Scientist: A helical glutamate on our target, a TfoX/Sxy family protein from the Terrabacteria group, faces CDR-H2 of an antibody Fv.

The target is: MESPRLIQSHSAEAAFAELVERYRGRPGVTTGTGFGASPGLRIAGRIFAMLIQGSLVVKLPAARVDELLTSGVGQPFDAGRGRPMREWVTIPESSLGEWRPLTAEAFAFVSDRR

The starting Fv is: VH: DVQLQESGPSLVKPSQTLSLTCSVTGDSITNGPWSWIRKFPGNRLEYMGYVLSSGSTYYNPSLKSRISITRDTSKNQYYLDLNSVTTEDTATYYCANIARRYWGQGTLVTVSA VL: DIVLTQSPATLSVTPGNSVSLSCRASQSVNNNLHWYQQKSHESPRLLIKFVSESLSGIPSRFSGSGSGTDFTLSINSVETEDFGMYFCQQAQNGRLTFGGGTKLEIK

Backbone model:
Amino acid sequence: MESPRLIQSHSAEAAFAELVERYRGRPGVTTGTGFGASPGLRIAGRIFAMLIQGSLVVKLPAARVDELLTSGVGQPFDAGRGRPMREWVTIPESSLGEWRPLTAEAFAFVSDRR
Amino acid sequence: DVQLQESGPSLVKPSQTLSLTCSVTGDSITNGPWSWIRKFPGNRLEYMGYVLSSGSTYYNPSLKSRISITRDTSKNQYYLDLNSVTTEDTATYYCANIARRYWGQGTLVTVSA
Amino acid sequence: DIVLTQSPATLSVTPGNSVSLSCRASQSVNNNLHWYQQKSHESPRLLIKFVSESLSGIPSRFSGSGSGTDFTLSINSVETEDFGMYFCQQAQNGRLTFGGGTKLEIK
């Protein structure tokens, strides 16, 4: 049976859908990214989490992004510009266990910045 | 004021399981990731794996069939089990949080009959 | 996994001279390449992050350069406390690996 890749893709989408449901209904939270078809979460119109190619992408302080990059928990996110964005990080499905706590960090970070 | 301390046997026989404990003080192990790294007698470092905030793990593929990393949040400890050891597993073992730059002092484990 | 090959394996130098340590990746790691120092009986210490970014408390004689697959740690005017092991580390694609190390020793 050669289907682990398909199962893993559906697992990432299911995990992100569960994140969306944890935030849906909170004041100021909306879904979607406002561009493309990528699933996402916004607070007061600002994106704090999205699902890109089976990975979580979250907005965090630059120092926190550096920590996640140097440890290998996260990967650079460059939004197709060929260079990493300093306050964004990709959390692959191999780090799925960090999706919930890192999304909570991102929600707090983006909420505080308005 | 964050301290990581490795503990466990310094001598393990071939074919047995090497088991180590990392005790963490000054921070919660729920603030992962928490890693194991080893240094061989020839000074080569090998990243062995980590355990995340959730309890999920990543293992170096070269060790995947033999390694287990677990944690006990009530004791603020995490653990390494390495099965079926050989003399080539003789090394200094470090616990670490690379993201936050915390390292234990290291503990030498010798695998010998 | 991405293999990091460090050369030379051992580098003998007289204090006061400058040296360069090489790290080559088996595939691109972009700028996700970091340098550690490990002195005898100590844990590894981060010297340089993201190829060339300085860290507080690290002497300015340490600098890094390179991109993609080829990276260099430079030590300008080596001091006696600099002898020990040097490792490169990458975490591109989420799989952290270390290079094999370079031993810096007194000539």

How do they meet?

Colleague: Every structure and outcome here is predicted by computation, not measured. Numbering is sequential along each chain; H: and L: mark the heavy and light chains, and unprefixed residues are the target's. That glutamate, Glu98, touches H:Leu52 and hydrogen-bonds with H:Ser53, while the light chain lies against another helix, around Asp66, Leu69 and Thr70.

Scientist: What does H:S56N do in CDR-H2?

Colleague: It underperforms the starting design in silico. H:Ser56 only grazes Gly97, and with the larger asparagine the complex has no reliable pose. So faint a contact doesn't explain the loss.

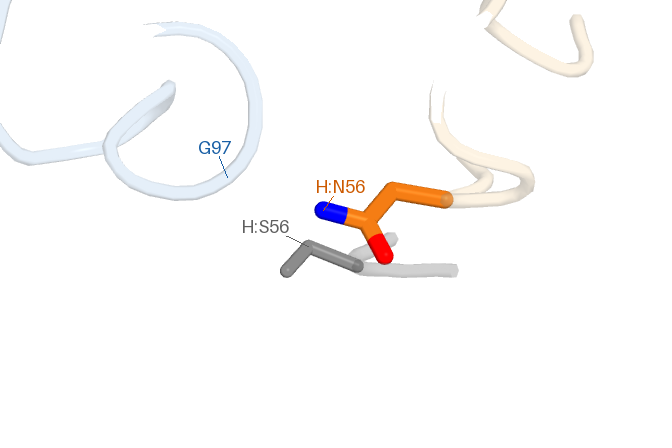
H:S56N beside Gly97, with the old side chain gray, the new one orange and target residues blue. Here and below, any dashes link polar atoms that lie close in one sampled model; the description keeps to bonds found in a majority of the models.

Scientist: And L:L96E, in CDR-L3?

Colleague: Predicted affinity falls. L:Leu96 brushes Thr70 and Ser71, and the variant cannot be placed confidently. A charge may be costly there without a partner.

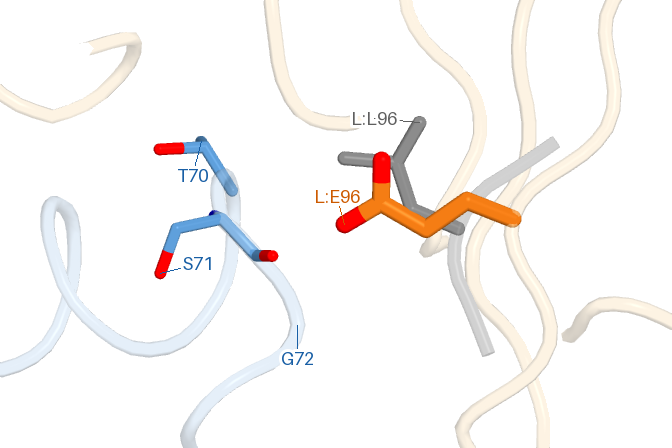
L:L96E laid onto the earlier pose, near Thr70, Ser71 and Gly72.

Scientist: What about L:F50I+L:L96Q?

Colleague: A predicted loss. L:Phe50 in CDR-L2 rests against Asp66, Leu69 and Thr70; the new contacts are uncertain. Either removing the ring or making L:Leu96 polar could be responsible.

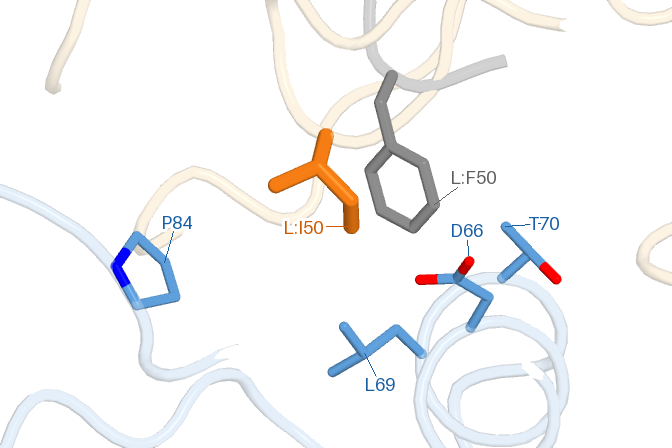
L:F50I with Asp66, Leu69, Thr70 and Pro84.

Scientist: How does H:S54I+L:L96E fare?

Colleague: It underperforms in silico, with no dependable pose. H:Ser54 hydrogen-bonds to the Gly97 backbone, which isoleucine's side chain cannot do. But L:L96E already loses alone, so the isoleucine's share is unknown.

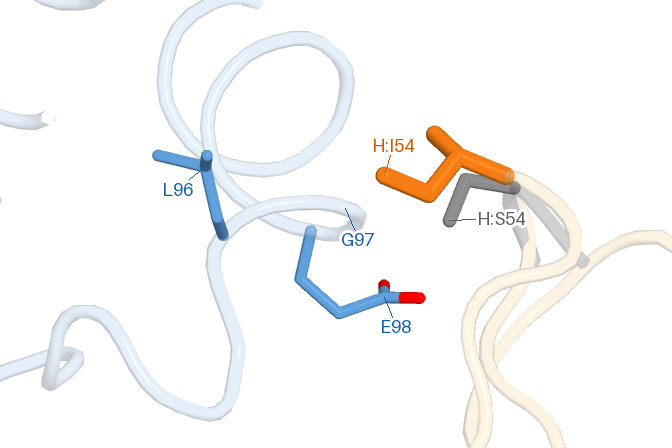
H:S54I laid onto the earlier pose, near target Leu96, Gly97 and Glu98.

Scientist: And H:R100K+L:F50L?

Colleague: Predicted affinity drops, and the arrangement is unresolved. H:Arg100 in CDR-H3 sits near the similarly positive Arg64. Lysine keeps that charge, while leucine removes the L:Phe50 ring, and this pair cannot separate their effects.

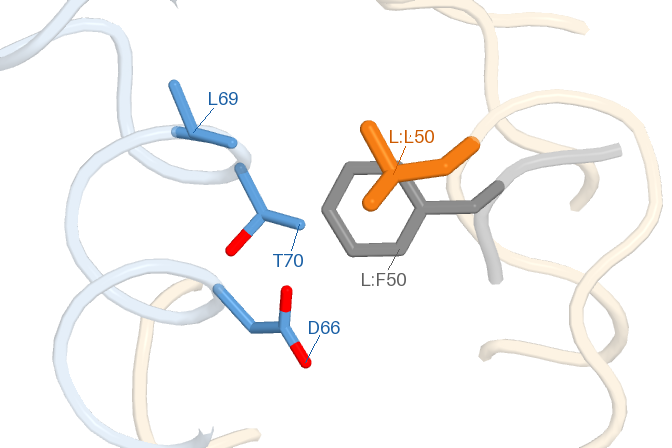
L:F50L with Asp66, Leu69 and Thr70.

Scientist: What happens with H:R100N?

Colleague: It brings a predicted loss and no trustworthy pose. A neutral amide should ease any repulsion from Arg64, so the old contact doesn't account for this.

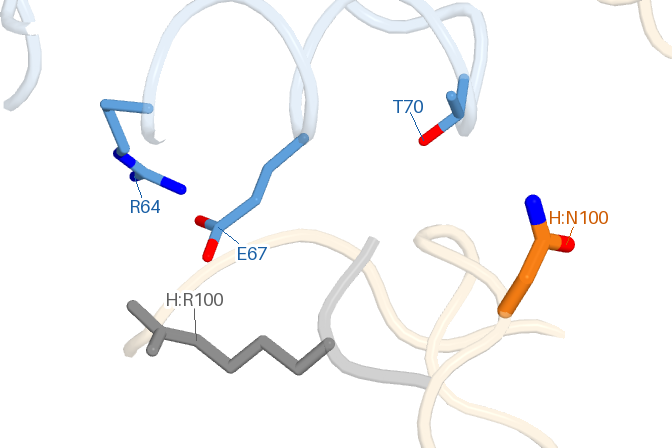
H:R100N laid onto the earlier pose, near Arg64, Glu67 and Thr70.

Scientist: And L:F50L alone?

Colleague: It underperforms in silico. The leucine's contacts can't be assigned, but this isolates L:Phe50. Its flat ring probably covers the helix at Leu69 and Thr70 better than a branched aliphatic side chain does.

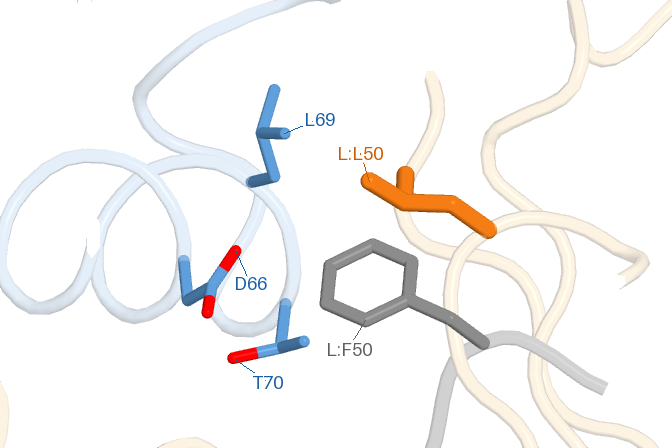
L:F50L beside Asp66, Leu69 and Thr70.

Scientist: What of H:I98A+L:G94A, in the two CDR3 loops?

Colleague: Predicted affinity falls. H:Ile98 lightly touches Ser71, L:Gly94 skims Gly72, and the variant has no convincing placement. Lost bulk or reduced backbone freedom might disturb the loops, but the contacts don't settle it.

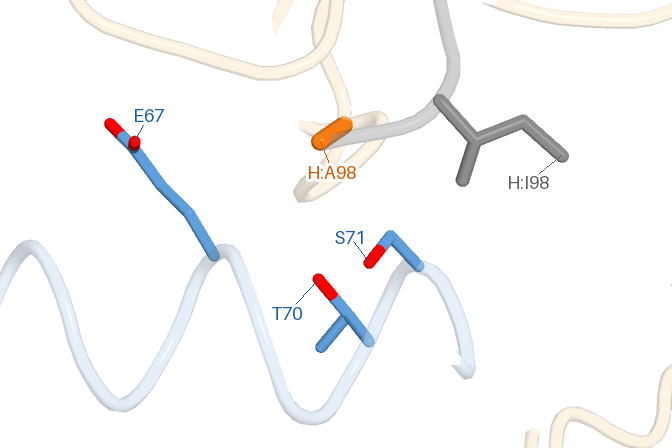
H:I98A with Glu67, Thr70 and Ser71.

Scientist: How about H:S53M+H:S54Y?

Colleague: A predicted loss, leaving the start as the running best. These serines hydrogen-bond to Glu98 and the Gly97 backbone, respectively. Their bulky replacements yield no reliable pose, perhaps because they crowd a close polar fit.

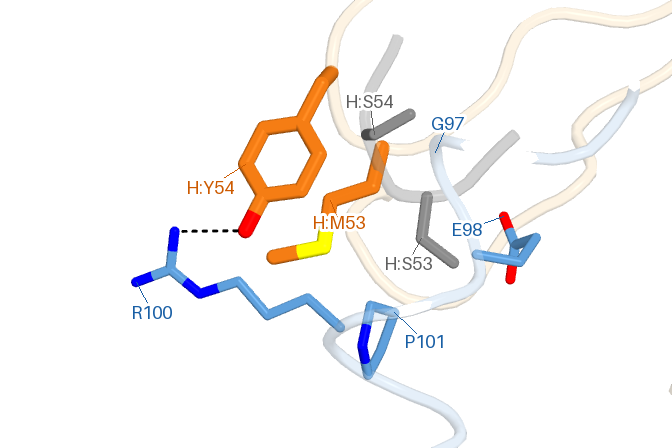
H:S53M+H:S54Y with target Gly97, Glu98, Arg100 and Pro101.

Scientist: And H:Y58Q+L:N32Q?

Colleague: It outperforms the start in silico and becomes the running best. In CDR-H2, H:Tyr58 has no steady contact, whereas H:Gln58 just reaches Ser94. In CDR-L1, L:Asn32 hydrogen-bonds to the Leu69 backbone, whereas L:Gln32 lies against Pro76. L:Ala91 also gains a backbone hydrogen bond to Gln75. This variant alone can't divide the credit.

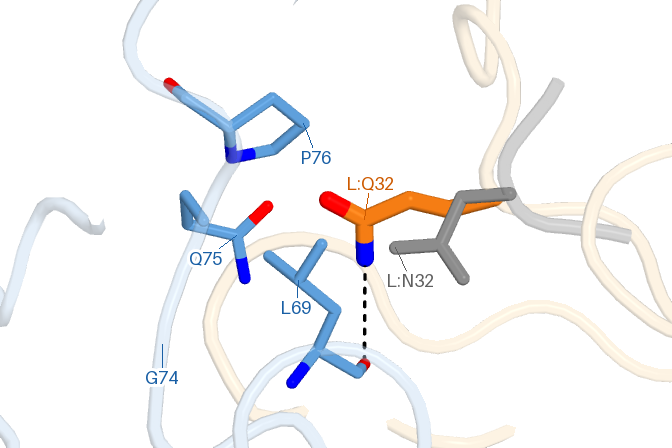
L:N32Q with Leu69, Gly74, Gln75 and Pro76.

Scientist: What does H:P33Y do in CDR-H1?

Colleague: Predicted affinity rises sharply, and the substitution is kept. Proline touches Ser71 and Val73; tyrosine keeps those contacts, extends to Glu67 and Leu68, and hydrogen-bonds to Arg64. Meanwhile H:Tyr50 settles against Val73, and H:Ser54 gains hydrogen bonds to Glu98 and the Gly97 backbone. The large ring with its polar tip plausibly fills space that proline leaves open.

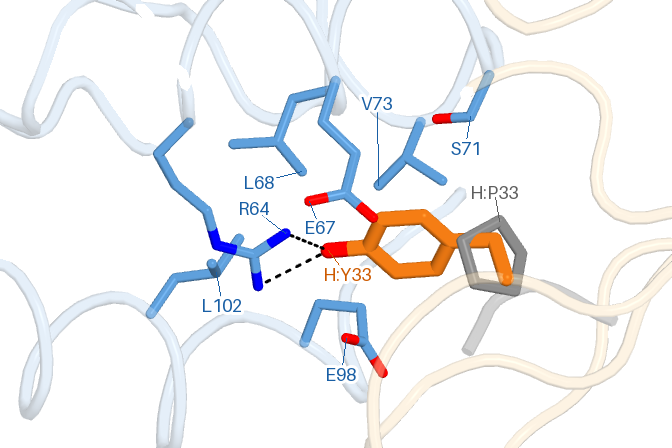
H:P33Y among Arg64, Glu67, Leu68, Ser71, Val73 and Glu98.

Scientist: And L:Q32N on that background?

Colleague: A large predicted loss, so glutamine stays. Both amides hydrogen-bond to the Leu69 backbone here, but asparagine, one methylene shorter, loses Pro76. That suggests reach matters.

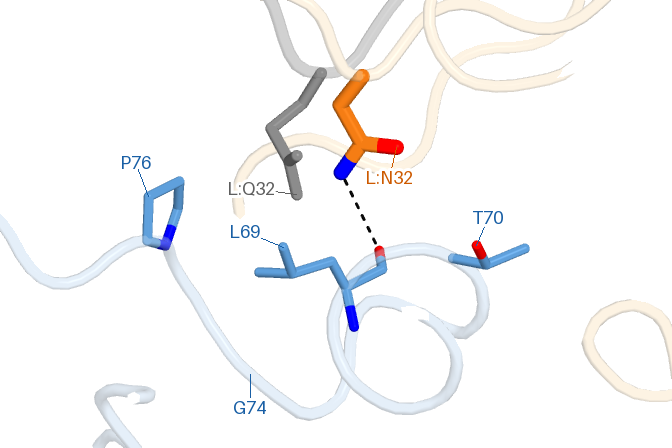
L:Q32N with Leu69, Thr70, Gly74 and Pro76.

Scientist: What about H:L52S, in CDR-H2?

Colleague: It outperforms the running best in silico and replaces it. Leucine merely leans on Glu98, whereas serine hydrogen-bonds to it; a hydroxyl likely suits the carboxylate better. H:Tyr33 switches its hydrogen bond from Arg64 to Glu98, and H:Ser56 closes onto Gly97. H:Ser54 gains contact with Pro101 but gives up its backbone-mediated bonds with Gly97 and Glu98.

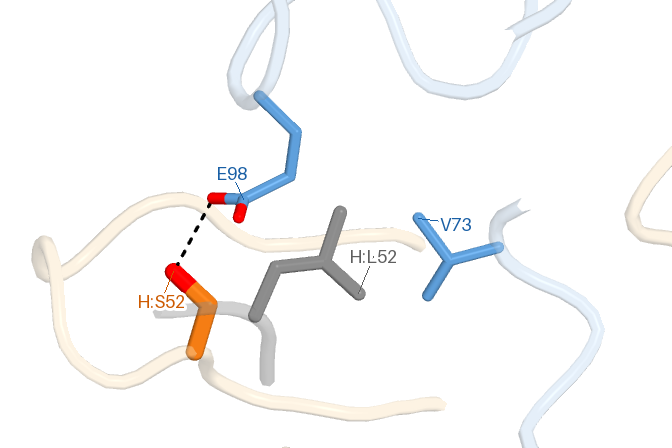
H:L52S with Val73 and Glu98.

Scientist: How does H:S52E+L:K49N compare?

Colleague: Predicted affinity falls steeply, with no credible pose. Glutamate replaces a hydrogen-bond partner of Glu98 with a like charge, and asparagine removes the salt bridge from framework L:Lys49 to Asp66. Either could hurt against this acidic surface.

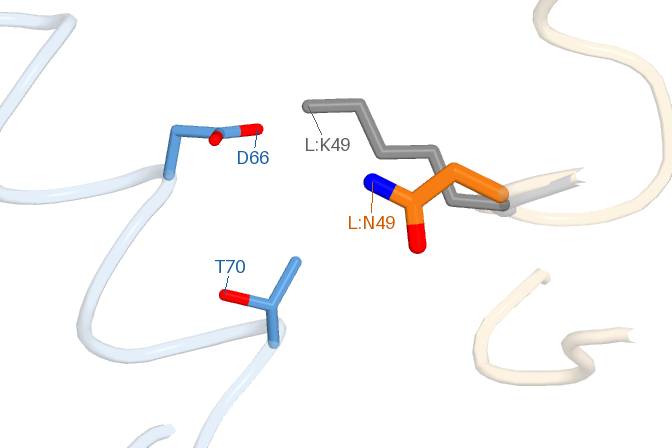
L:K49N laid onto the earlier pose, near Asp66 and Thr70.

Scientist: And H:R100L?

Colleague: It underperforms badly in silico. In the running best, H:Arg100 forms a salt bridge with Glu67. Leucine cannot, and its placement is uncertain. A need for positive charge there could also explain the asparagine result.

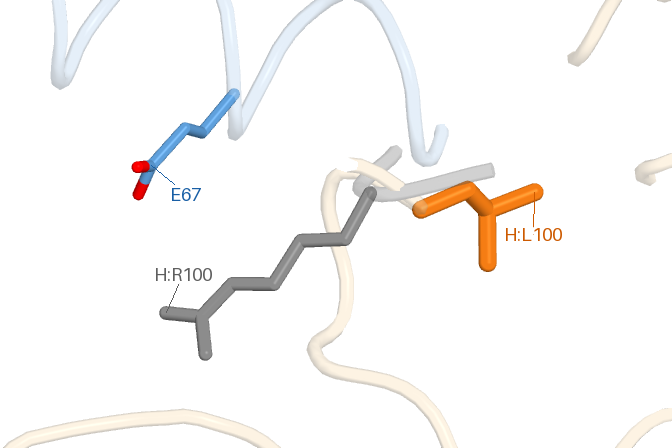
H:R100L beside Glu67.

Scientist: What does H:Q58N do?

Colleague: Predicted affinity is about level, and glutamine stays. H:Gln58 now hydrogen-bonds to Ser95 and the Ser94 backbone. Asparagine keeps only the latter, while L:Asn93 gains a hydrogen bond to Gln75, possibly compensating.

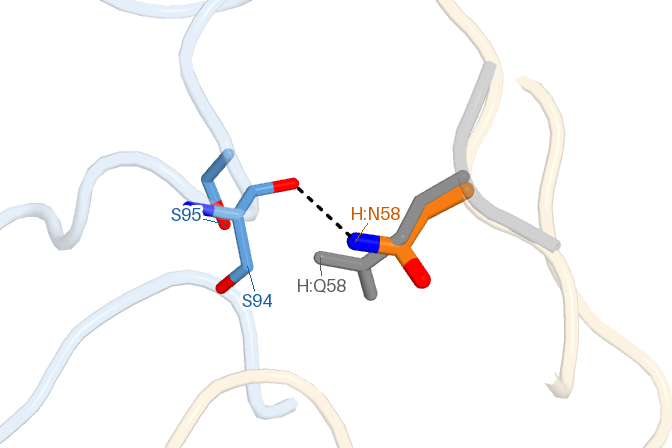
H:Q58N with Ser94 and Ser95.

Scientist: And L:Q32M?

Colleague: Essentially a tie in silico, so the running best stands. Methionine loses the hydrogen bond to the Leu69 backbone but still nestles against Leu69 and Pro76. Packing seems to matter more than that bond.

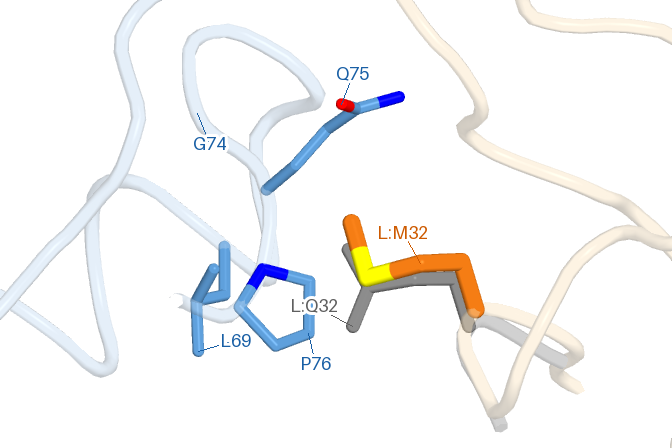
L:Q32M with Leu69, Gly74, Gln75 and Pro76.

Scientist: What about L:Q32N with H:Ser52 in place?

Colleague: A predicted loss. Asparagine retains the backbone hydrogen bond but loses the packing against Leu69 and Pro76. This is the converse of methionine, and again points to side-chain length.

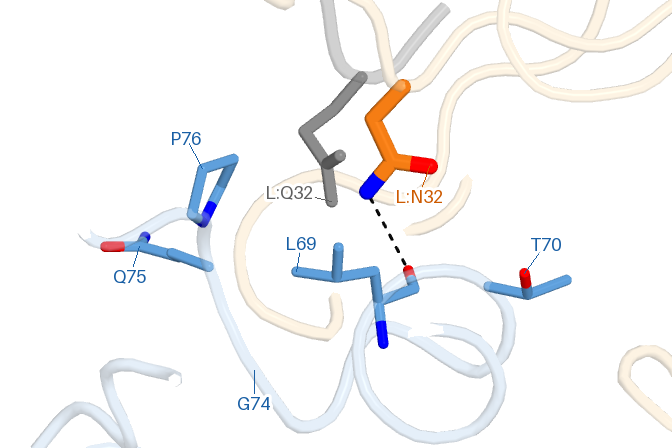
L:Q32N with Leu69, Thr70, Gly74, Gln75 and Pro76.

Scientist: Which design is best overall?

Colleague: The one carrying H:P33Y+H:L52S+H:Y58Q+L:N32Q. It far outperforms the start in silico, though confidence in its predicted interface is moderate.

Its sequence is: VH: DVQLQESGPSLVKPSQTLSLTCSVTGDSITNGYWSWIRKFPGNRLEYMGYVSSSGSTQYNPSLKSRISITRDTSKNQYYLDLNSVTTEDTATYYCANIARRYWGQGTLVTVSA VL: DIVLTQSPATLSVTPGNSVSLSCRASQSVNNQLHWYQQKSHESPRLLIKFVSESLSGIPSRFSGSGSGTDFTLSINSVETEDFGMYFCQQAQNGRLTFGGGTKLEIK

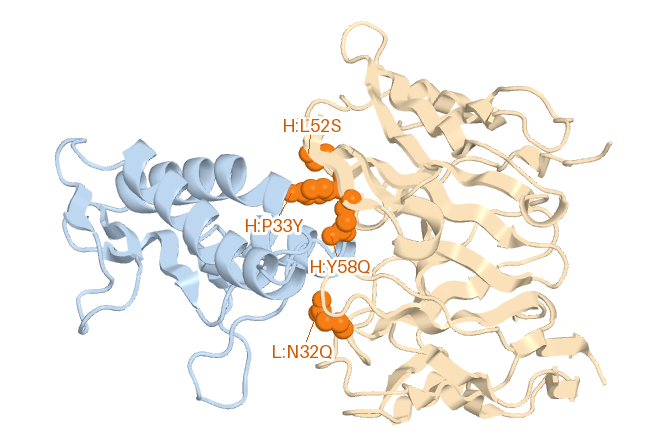
The whole final complex, with the target pale blue, the binder pale orange and side chains that differ from the start as orange spheres.

Scientist: So what does this target want from a binder?

Colleague: The predictions favor hydroxyls around Glu98: small serines at H:52, H:54 and H:56, and a tyrosine at H:33 that also covers Leu68, Ser71 and Val73. They favor positive partners for the other helix's acids, H:Arg100 for Glu67 and probably L:Lys49 for Asp66, with the aromatic L:Phe50 over Leu69 and Thr70. At L:32 they prefer a side chain long enough to reach Pro76, glutamine or methionine, while either amide serves at H:58 beside Ser94.

They disfavor asparagine at L:32 or H:56, leucine at L:50, glutamate at L:96, and the neutral replacements tried for H:Arg100. Bulky or acidic side chains in CDR-H2 near Glu98 also look best avoided, although that evidence comes mostly from paired substitutions.